# Designing a nanobody against a Skeletonema Sel1 repeat protein

The target is a Sel1 repeat family protein from the diatom Skeletonema marinoi, and the sequence used here may be just one domain of it.

Target sequence: MKATARSAACRLLEEAAIAGHPQARYNLAGYEWRNERFDRAVKHWIIAANLGYDDSIQRLKESYKDGLVSKEDFAGALRAHQAAIDATKSPQREAAEKYLAKNAHRIIYN

The binder is a nanobody (VHH) of 113 residues. Both chains are numbered sequentially, with no antibody numbering scheme.

Starting nanobody: EVQLVESGGGVVQPGGSLRLSCVASRITSPLSLMAWYRQTPGNQRDWLATITRQGKTNYADSVKGRFTVSRDNAKNTVYLQMNSLRPEDTALYYCRDIRSDYWGQGTLVTVSS

Folding the sequences together gives this model.
């Protein structure tokens, strides 16, 4: 795979866009679940929880009660979810959100 | 609709063994994510073991090393081999298809002298 260098502004935009798609991670978990890839589904629910997605926490709670996720991984997901909620007010996320809002026209129409 | 029937419960002395069976009928697709639970009076059902269609297993710490879950997909049957039974294993044992949320009626295991 060919690696390309990316600017700090580009990485910030990608991180903000990815952070804005926790539902896509949750839906991917559902896809893996329907295809009987239960370990992958749990991993994607954990990723969605790390992005602050509330519905993934409910899925992980059910999964923990049914032995599909360890006590340690469930506890870790709860902590990461709370940290992601707290981080919605971080200066870096607020700066990225302001940059995207300020530059949304240029990204879409350039 | 799927129907699950557990069997193999009974009375056994401490240190003994039992093998439970869970037979599925009225299925339209192969059994998927199957699990065993147990329940004592006044308590919620406790998860014991899970097995995927491909045979990957997980166990609760309380039964790891003593209980083994297995399956025969051709017979639509899931098994729970219970060894080194203790009085605290006395319970009503249920199987469940986790994805469809179908439960059996349960089979009683009594561990007593």
């Amino acid at each position: 795979m060919k690696a390309t260098a990316r600017s700090a502004a580009c990485r910030l935009l990608e991180e903000a866009a990815i952070a804005g798609h926790p539902q896509a991670r949750y839906n991917l978990a559902g896809y893996e679940w329907r295809n009987e890839r239960f370990d992958r589904a749990v991993k994607h629910w954990i990723i969605a929880a790390n992005l602050g997605y509330d519905d993934s926490i409910q899925r992980l709670k059910e999964s923990y009660k049914d032995g599909l996720v360890s006590k340690e991984d469930f506890a870790g997901a709860l902590r990461a979810h709370q940290a992601a909620i707290d981080a919605t007010k971080s200066p870096q996320r607020e700066a990225a959100e302001k940059y995207l809002a300020k530059n949304a026209h240029r990204i879409i129409y350039n | 609709e799927v129907q699950l029937v557990e069997s193999g419960g009974g009375v056994v002395q401490p240190g003994g063994s039992l093998r439970l069976s869970c037979v599925a009928s009225r299925i339209t697709s192969p059994l998927s994510l199957m699990a065993w639970y147990r329940q004592t009076p006044g308590n919620q059902r406790d998860w014991l073991a899970t097995i995927t269609r491909q045979g990957k297993t997980n166990y609760a710490d309380s039964v790891k090393g003593r209980f083994t879950v297995s399956r025969d997909n051709a017979k639509n049957t899931v098994y729970l081999q219970m060894n080194s039974l203790r009085p605290e294993d006395t319970a009503l044992y249920y199987c469940r298809d986790i994805r469809s949320d179908y439960w059996g009626q349960g089979t009683l295991v009594t561990v007593s002298s």

The site on the target spans two stretches. One holds W33, R34, E36, F38 and D39, and the other runs from Y64 through K65, D66 and G67 to L68. E36, G67 and L68 lie in loops, and the rest in helices.

None of these binders has been made or tested; the structures and binding effects are all predictions. Each design makes one swap in the nanobody and is compared with the reference, the best design so far.

## The loops facing E36, F38 and D39

Does S32R make the starting nanobody a better binder? Its S32, in CDR1, hydrogen-bonds to the target's E36.

No, it is predicted to be a worse one. The variant has no reliable pose, so its contacts cannot be read. Arginine could in principle pair with glutamate, but it may be too long for a spot that serine already reaches.

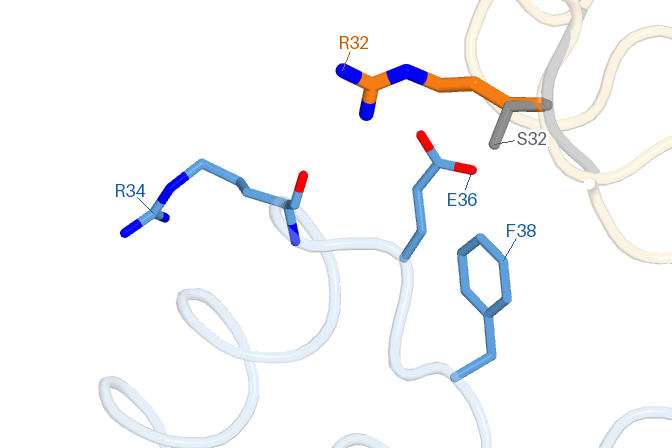
S32R, overlaid on the earlier design's pose, with the old side chain in gray, the new one in orange and the target's R34, E36 and F38 in blue. Here and below, any dashes link polar atoms that lie close in one sampled model; the text follows the consensus of the predictions, so the two can differ.

Can the L33F variant out-bind the reference? Next along CDR1, L33 rests against the target's F38 and L68.

No, it is predicted to fall far short, and no convincing arrangement of the complex emerges. Phenylalanine is hydrophobic too, so the likely trouble is shape: a broad, rigid ring may not fit where branched leucine does.

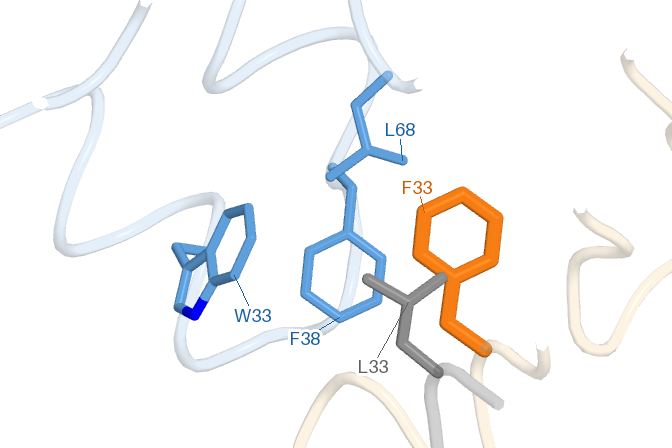
L33F with the target's W33, F38 and L68.

Is K56Q likely to make the binder stickier? In CDR2, K56 forms a salt bridge with the target's D39.

No, predicted binding is about unchanged. Q56 makes no lasting contact with the target, so the bridge seems to contribute little. That is common for charge pairs exposed to water.

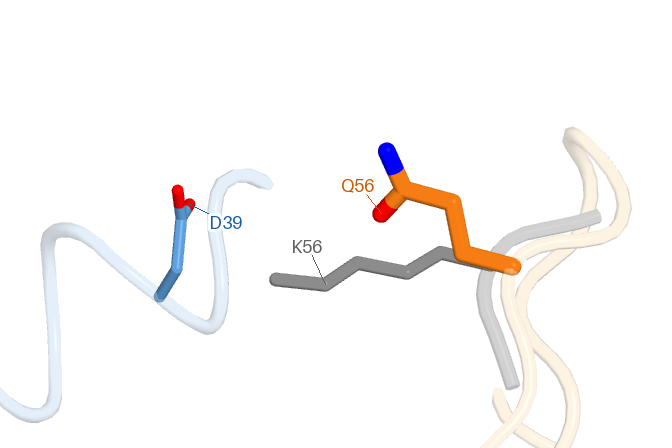
K56Q with the target's D39.

How does R99L affect recognition of the target? In CDR3, R99 lies against the target's W33, E36 and F38 and forms a salt bridge with E36.

Modelled recognition looks essentially the same. L99 gives up the bridge but still touches W33 and F38. Hydrophobic contact with these rings may make up for the lost charge.

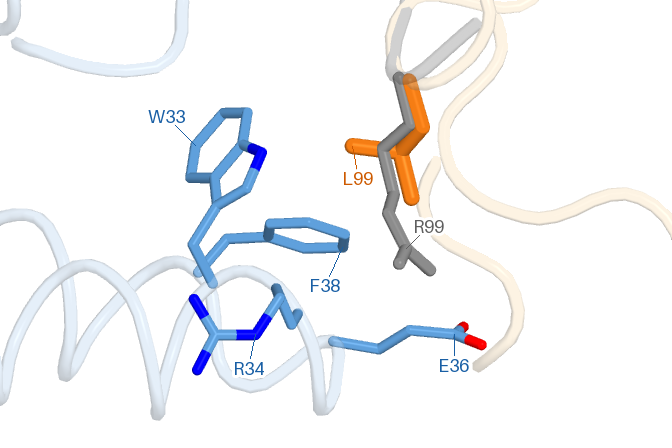
R99L with the target's W33, R34, E36 and F38.

What does S32Y do to the strength of the complex? The swap replaces the serine that hydrogen-bonds to the target's E36.

It weakens the predicted complex greatly, leaving no trustworthy pose. Tyrosine has a hydroxyl, as serine does, but carries it at the far end of a ring. Together with S32R, this suggests little room at position 32.

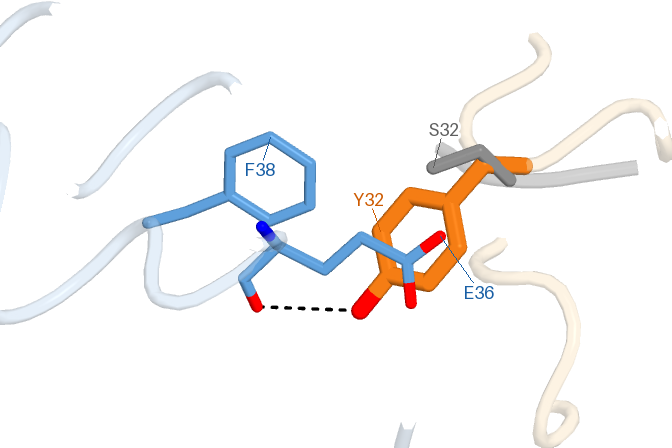
S32Y with the target's E36 and F38.

Is R53D harmful or helpful? In CDR2, R53 makes a salt bridge with the target's E36.

Harmful, according to the prediction, and the binder's placement becomes uncertain. The swap removes a positive partner for E36 and probably adds repulsion between the acids.

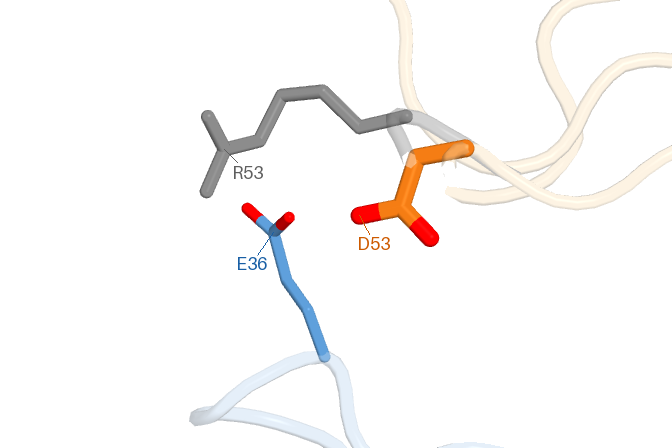
R53D with the target's E36.

Does R99K make the nanobody a better binder? The arginine it replaces touches the target's W33 and F38 and pairs with E36.

Yes, it is predicted to, and this design becomes the reference. K99 keeps the E36 bridge and F38 contact, leaves W33, and hydrogen-bonds to the backbone of the target's R34. Elsewhere, the binder's T50 loses its hydrogen bond to the target's D66 backbone. Since uncharged leucine matches arginine, the gain probably comes less from charge alone than from where lysine's compact tip can sit.

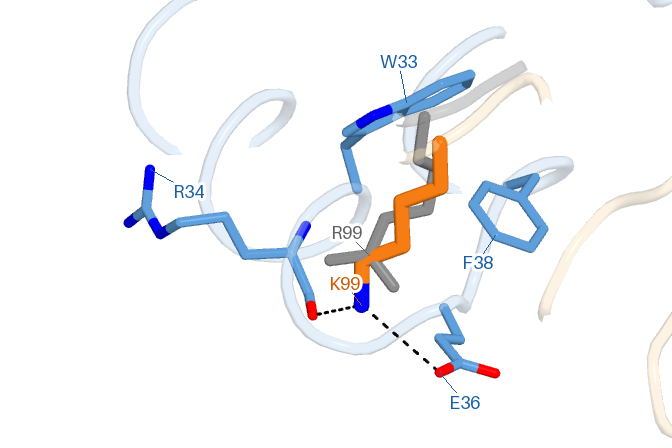
R99K with the target's W33, R34, E36 and F38.

Can the R53Y variant out-bind the new reference? The swap replaces the CDR2 arginine that pairs with the target's E36.

No, it falls short in the prediction, and Y53 finds no stable partner. The binder's S32 now nestles against the target's E36 and F38 and T50 regains its backbone bond, while I98 loses contact with the target's D66. With both aspartate and tyrosine faring worse, the positive charge at position 53 seems to matter.

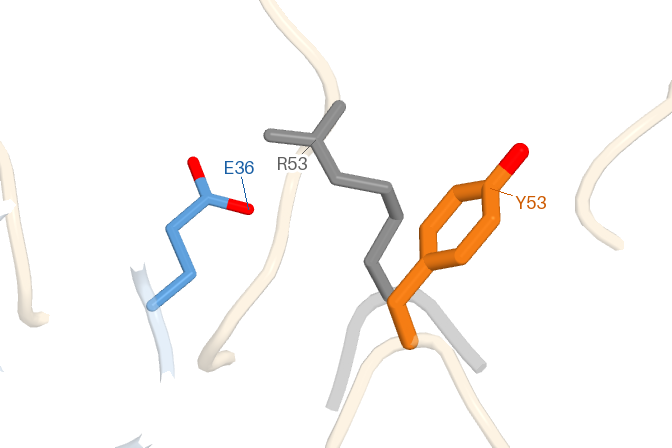
R53Y with the target's E36.

## The edge of CDR3

Is S100Y likely to make the binder stickier? Its S100, in CDR3, has no consistent contact with the target.

Yes, it is predicted to be stickier, and the reference now carries R99K and S100Y. Y100 has no consistent contact either, so the contacts do not explain the gain. An effect on the loop's shape is one possibility.

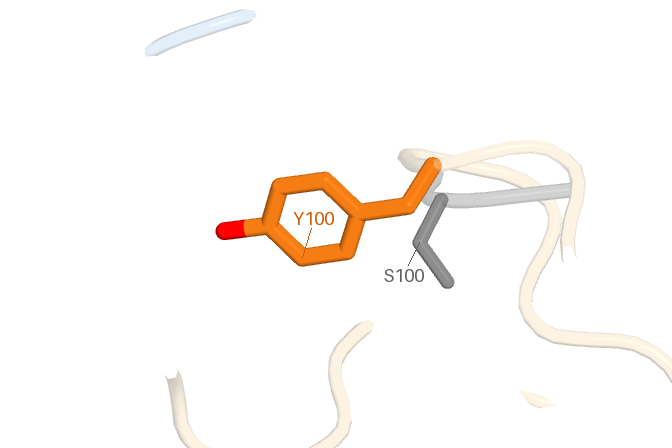
S100Y, with no target residue close enough to be drawn.

## Around G67 and L68

What effect does T50P have on recognition? In the current reference, T50 of CDR2 only grazes the target's D66.

Predicted recognition improves, and T50P joins the reference. P50 sits against the target's L68, and the framework residue W47 gains contact with the target's K65. Proline's compact nonpolar ring plausibly suits the neighboring leucine better than a polar threonine does.

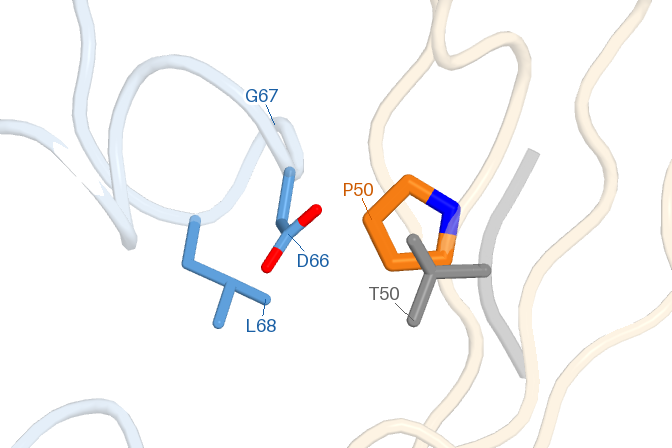
T50P with the target's D66, G67 and L68.

What does L33A do to the strength of the complex? The binder's leucine lies against the target's F38 and L68.

The predicted complex is much weaker. A33 still touches F38 but no longer reaches L68. The binder also loses the S32 hydrogen bond to E36, the I98 contact with D66 and the K99 contact with R34. Alanine probably leaves a gap that unsettles the surrounding interface.

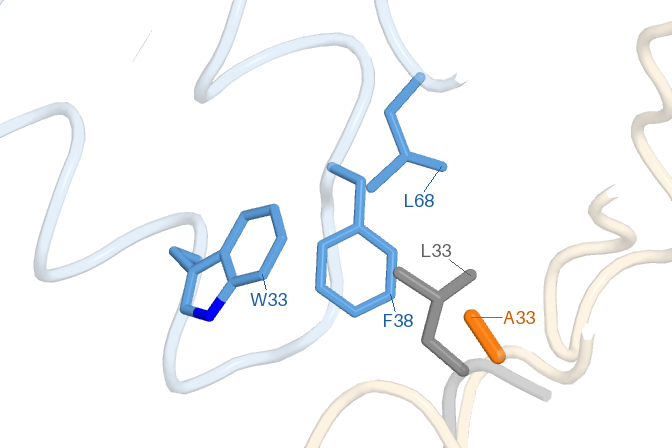
L33A with the target's W33, F38 and L68.

Is N58D harmful or helpful? In the reference, N58 of CDR2 hydrogen-bonds to the backbone of the target's G67.

Very harmful, the prediction suggests. D58 only brushes G67. Asparagine can donate a hydrogen bond to a backbone carbonyl, whereas the similarly sized aspartate cannot. That difference, perhaps with the added negative charge near the target's D66, could explain the loss.

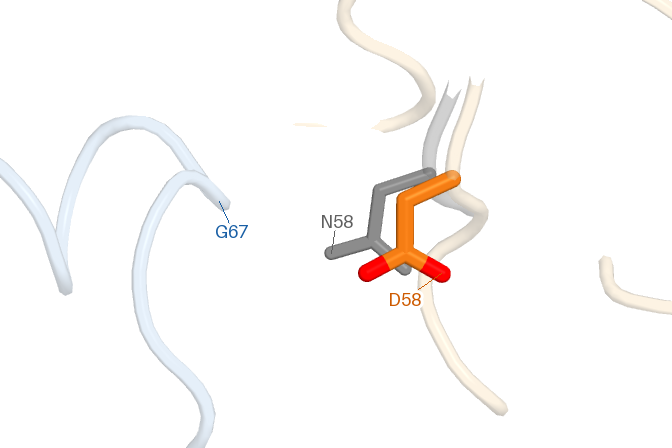
N58D with the target's G67.

Does P50L make the nanobody a better binder? Its proline rests on the target's L68.

No, it is predicted to be about the same, and proline stays. L50 touches both G67 and L68. The binder's W47 trades its contact with the target's K65 for a hydrogen bond to the D66 backbone, and K56 loses its bridge to D39. The tie suggests that nonpolar contact matters more here than proline's rigidity.

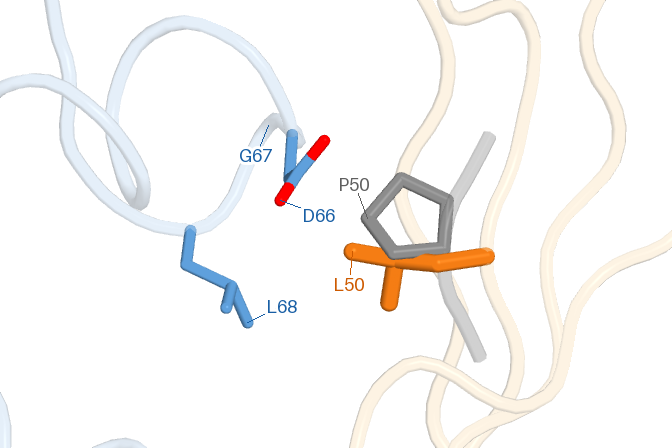
P50L with the target's D66, G67 and L68.

## The hydrophobic patch and the flanking aspartates

Can the L33Y variant out-bind the reference? The swap replaces the leucine that spans the target's F38 and L68.

No, its predicted binding falls far short. Y33 touches both residues, but the binder's S32 loses its hydrogen bond to E36 and I98 parts from D66. As with phenylalanine, the ring is probably a poor fit, and it may push neighbors out of place even while keeping its own partners.

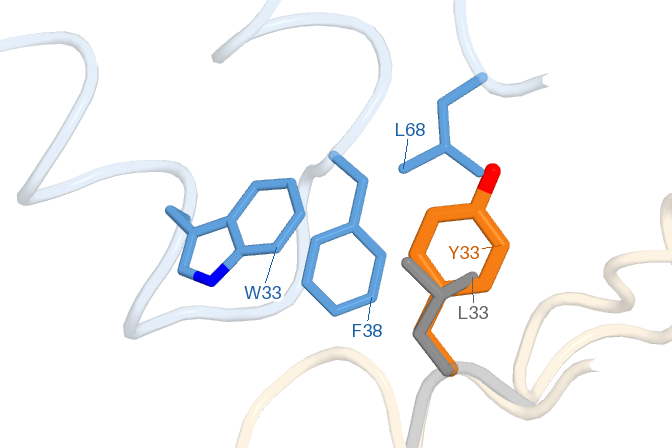
L33Y with the target's W33, F38 and L68.

Is K56Y likely to make the binder stickier? The reference lysine pairs with the target's D39.

No, it is expected to be far less sticky. Y56 makes no persistent contact. The binder's L33 picks up the target's W33, while the S32 hydrogen bond and K99 packing at E36 disappear. Glutamine loses the same salt bridge at no evident cost, so the likelier cause is the bulky ring shifting the binder's seat.

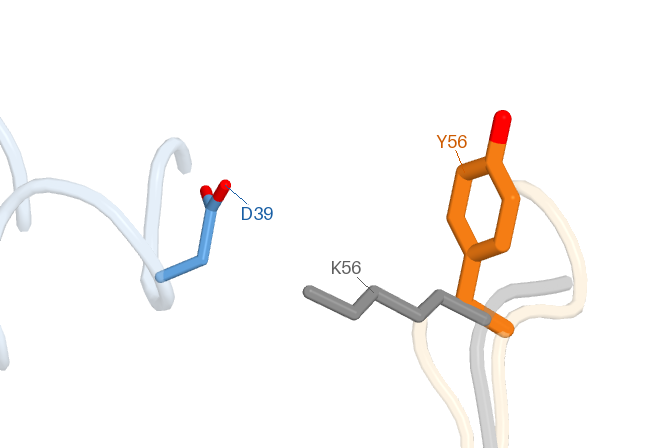
K56Y with the target's D39.

How does L33K affect recognition? The binder's leucine sits on the nonpolar surface formed by the target's F38 and L68.

Predicted recognition suffers badly, and the model settles on no dependable pose. Burying a charge against hydrophobic side chains is costly, which may add to the poor fit inferred for the other replacements here.

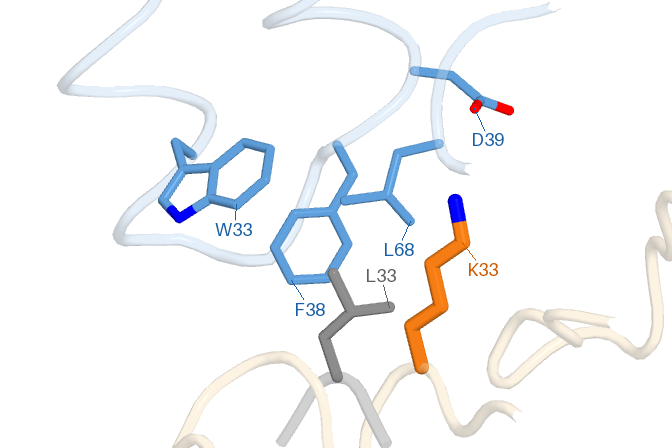
L33K with the target's W33, F38, D39 and L68.

What does R96S do to the strength of the complex? In CDR3, R96 forms a salt bridge with the target's D66.

It greatly weakens the modelled complex. S96 has no steady hold on the target, and the binder's K99 stops packing against E36 while L33 gains contact with W33. Serine is short and uncharged, so it probably leaves D66 without an important partner.

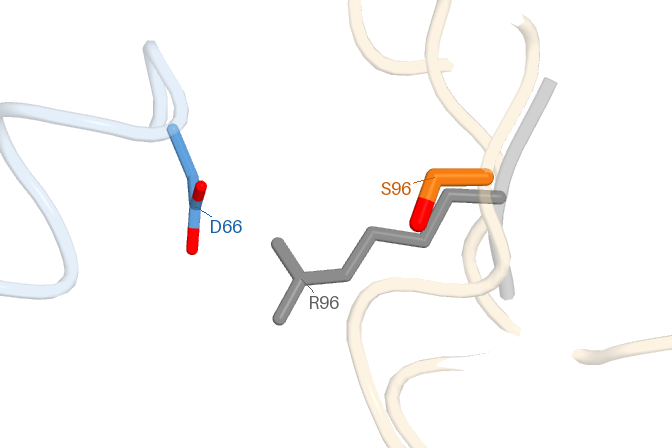
R96S with the target's D66.

## What this target wants from a binder

The best design overall carries T50P, R99K and S100Y. It is predicted to bind far better than the starting nanobody, and its interface is modelled with confidence.

Final nanobody: EVQLVESGGGVVQPGGSLRLSCVASRITSPLSLMAWYRQTPGNQRDWLAPITRQGKTNYADSVKGRFTVSRDNAKNTVYLQMNSLRPEDTALYYCRDIKYDYWGQGTLVTVSS

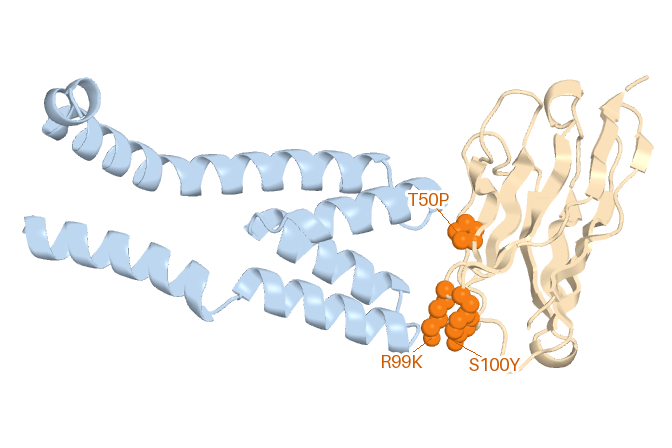
The whole final complex, with the target in pale blue, the binder in pale orange and the side chains that differ from the start as orange spheres.

The predictions favor a closely fitted hydrophobic contact with the target's F38 and L68. Leucine at binder position 33 provides it, and the smaller, aromatic and charged replacements all fare much worse. At position 50, proline or leucine adds nonpolar contact with L68.

Around that patch, the predictions favor positive partners for the target's acids: R96 for D66, and R53 and K99 for E36. The binder's K56 bridge to D39 appears dispensable. Small, well-placed hydrogen-bond donors also count, namely S32 for E36 and N58 for the G67 backbone. Tyrosine is favored over serine at position 100, for reasons the contacts do not reveal. The binder's Y37, W47 and I98 also meet D66, but they are never swapped, so their importance is untested.

The changes to avoid, on these predictions, are large side chains at position 32, tyrosine at 56, aspartate at 53 or 58, loss of the arginine at 53 or 96, and any departure from leucine's size and nonpolar character at 33.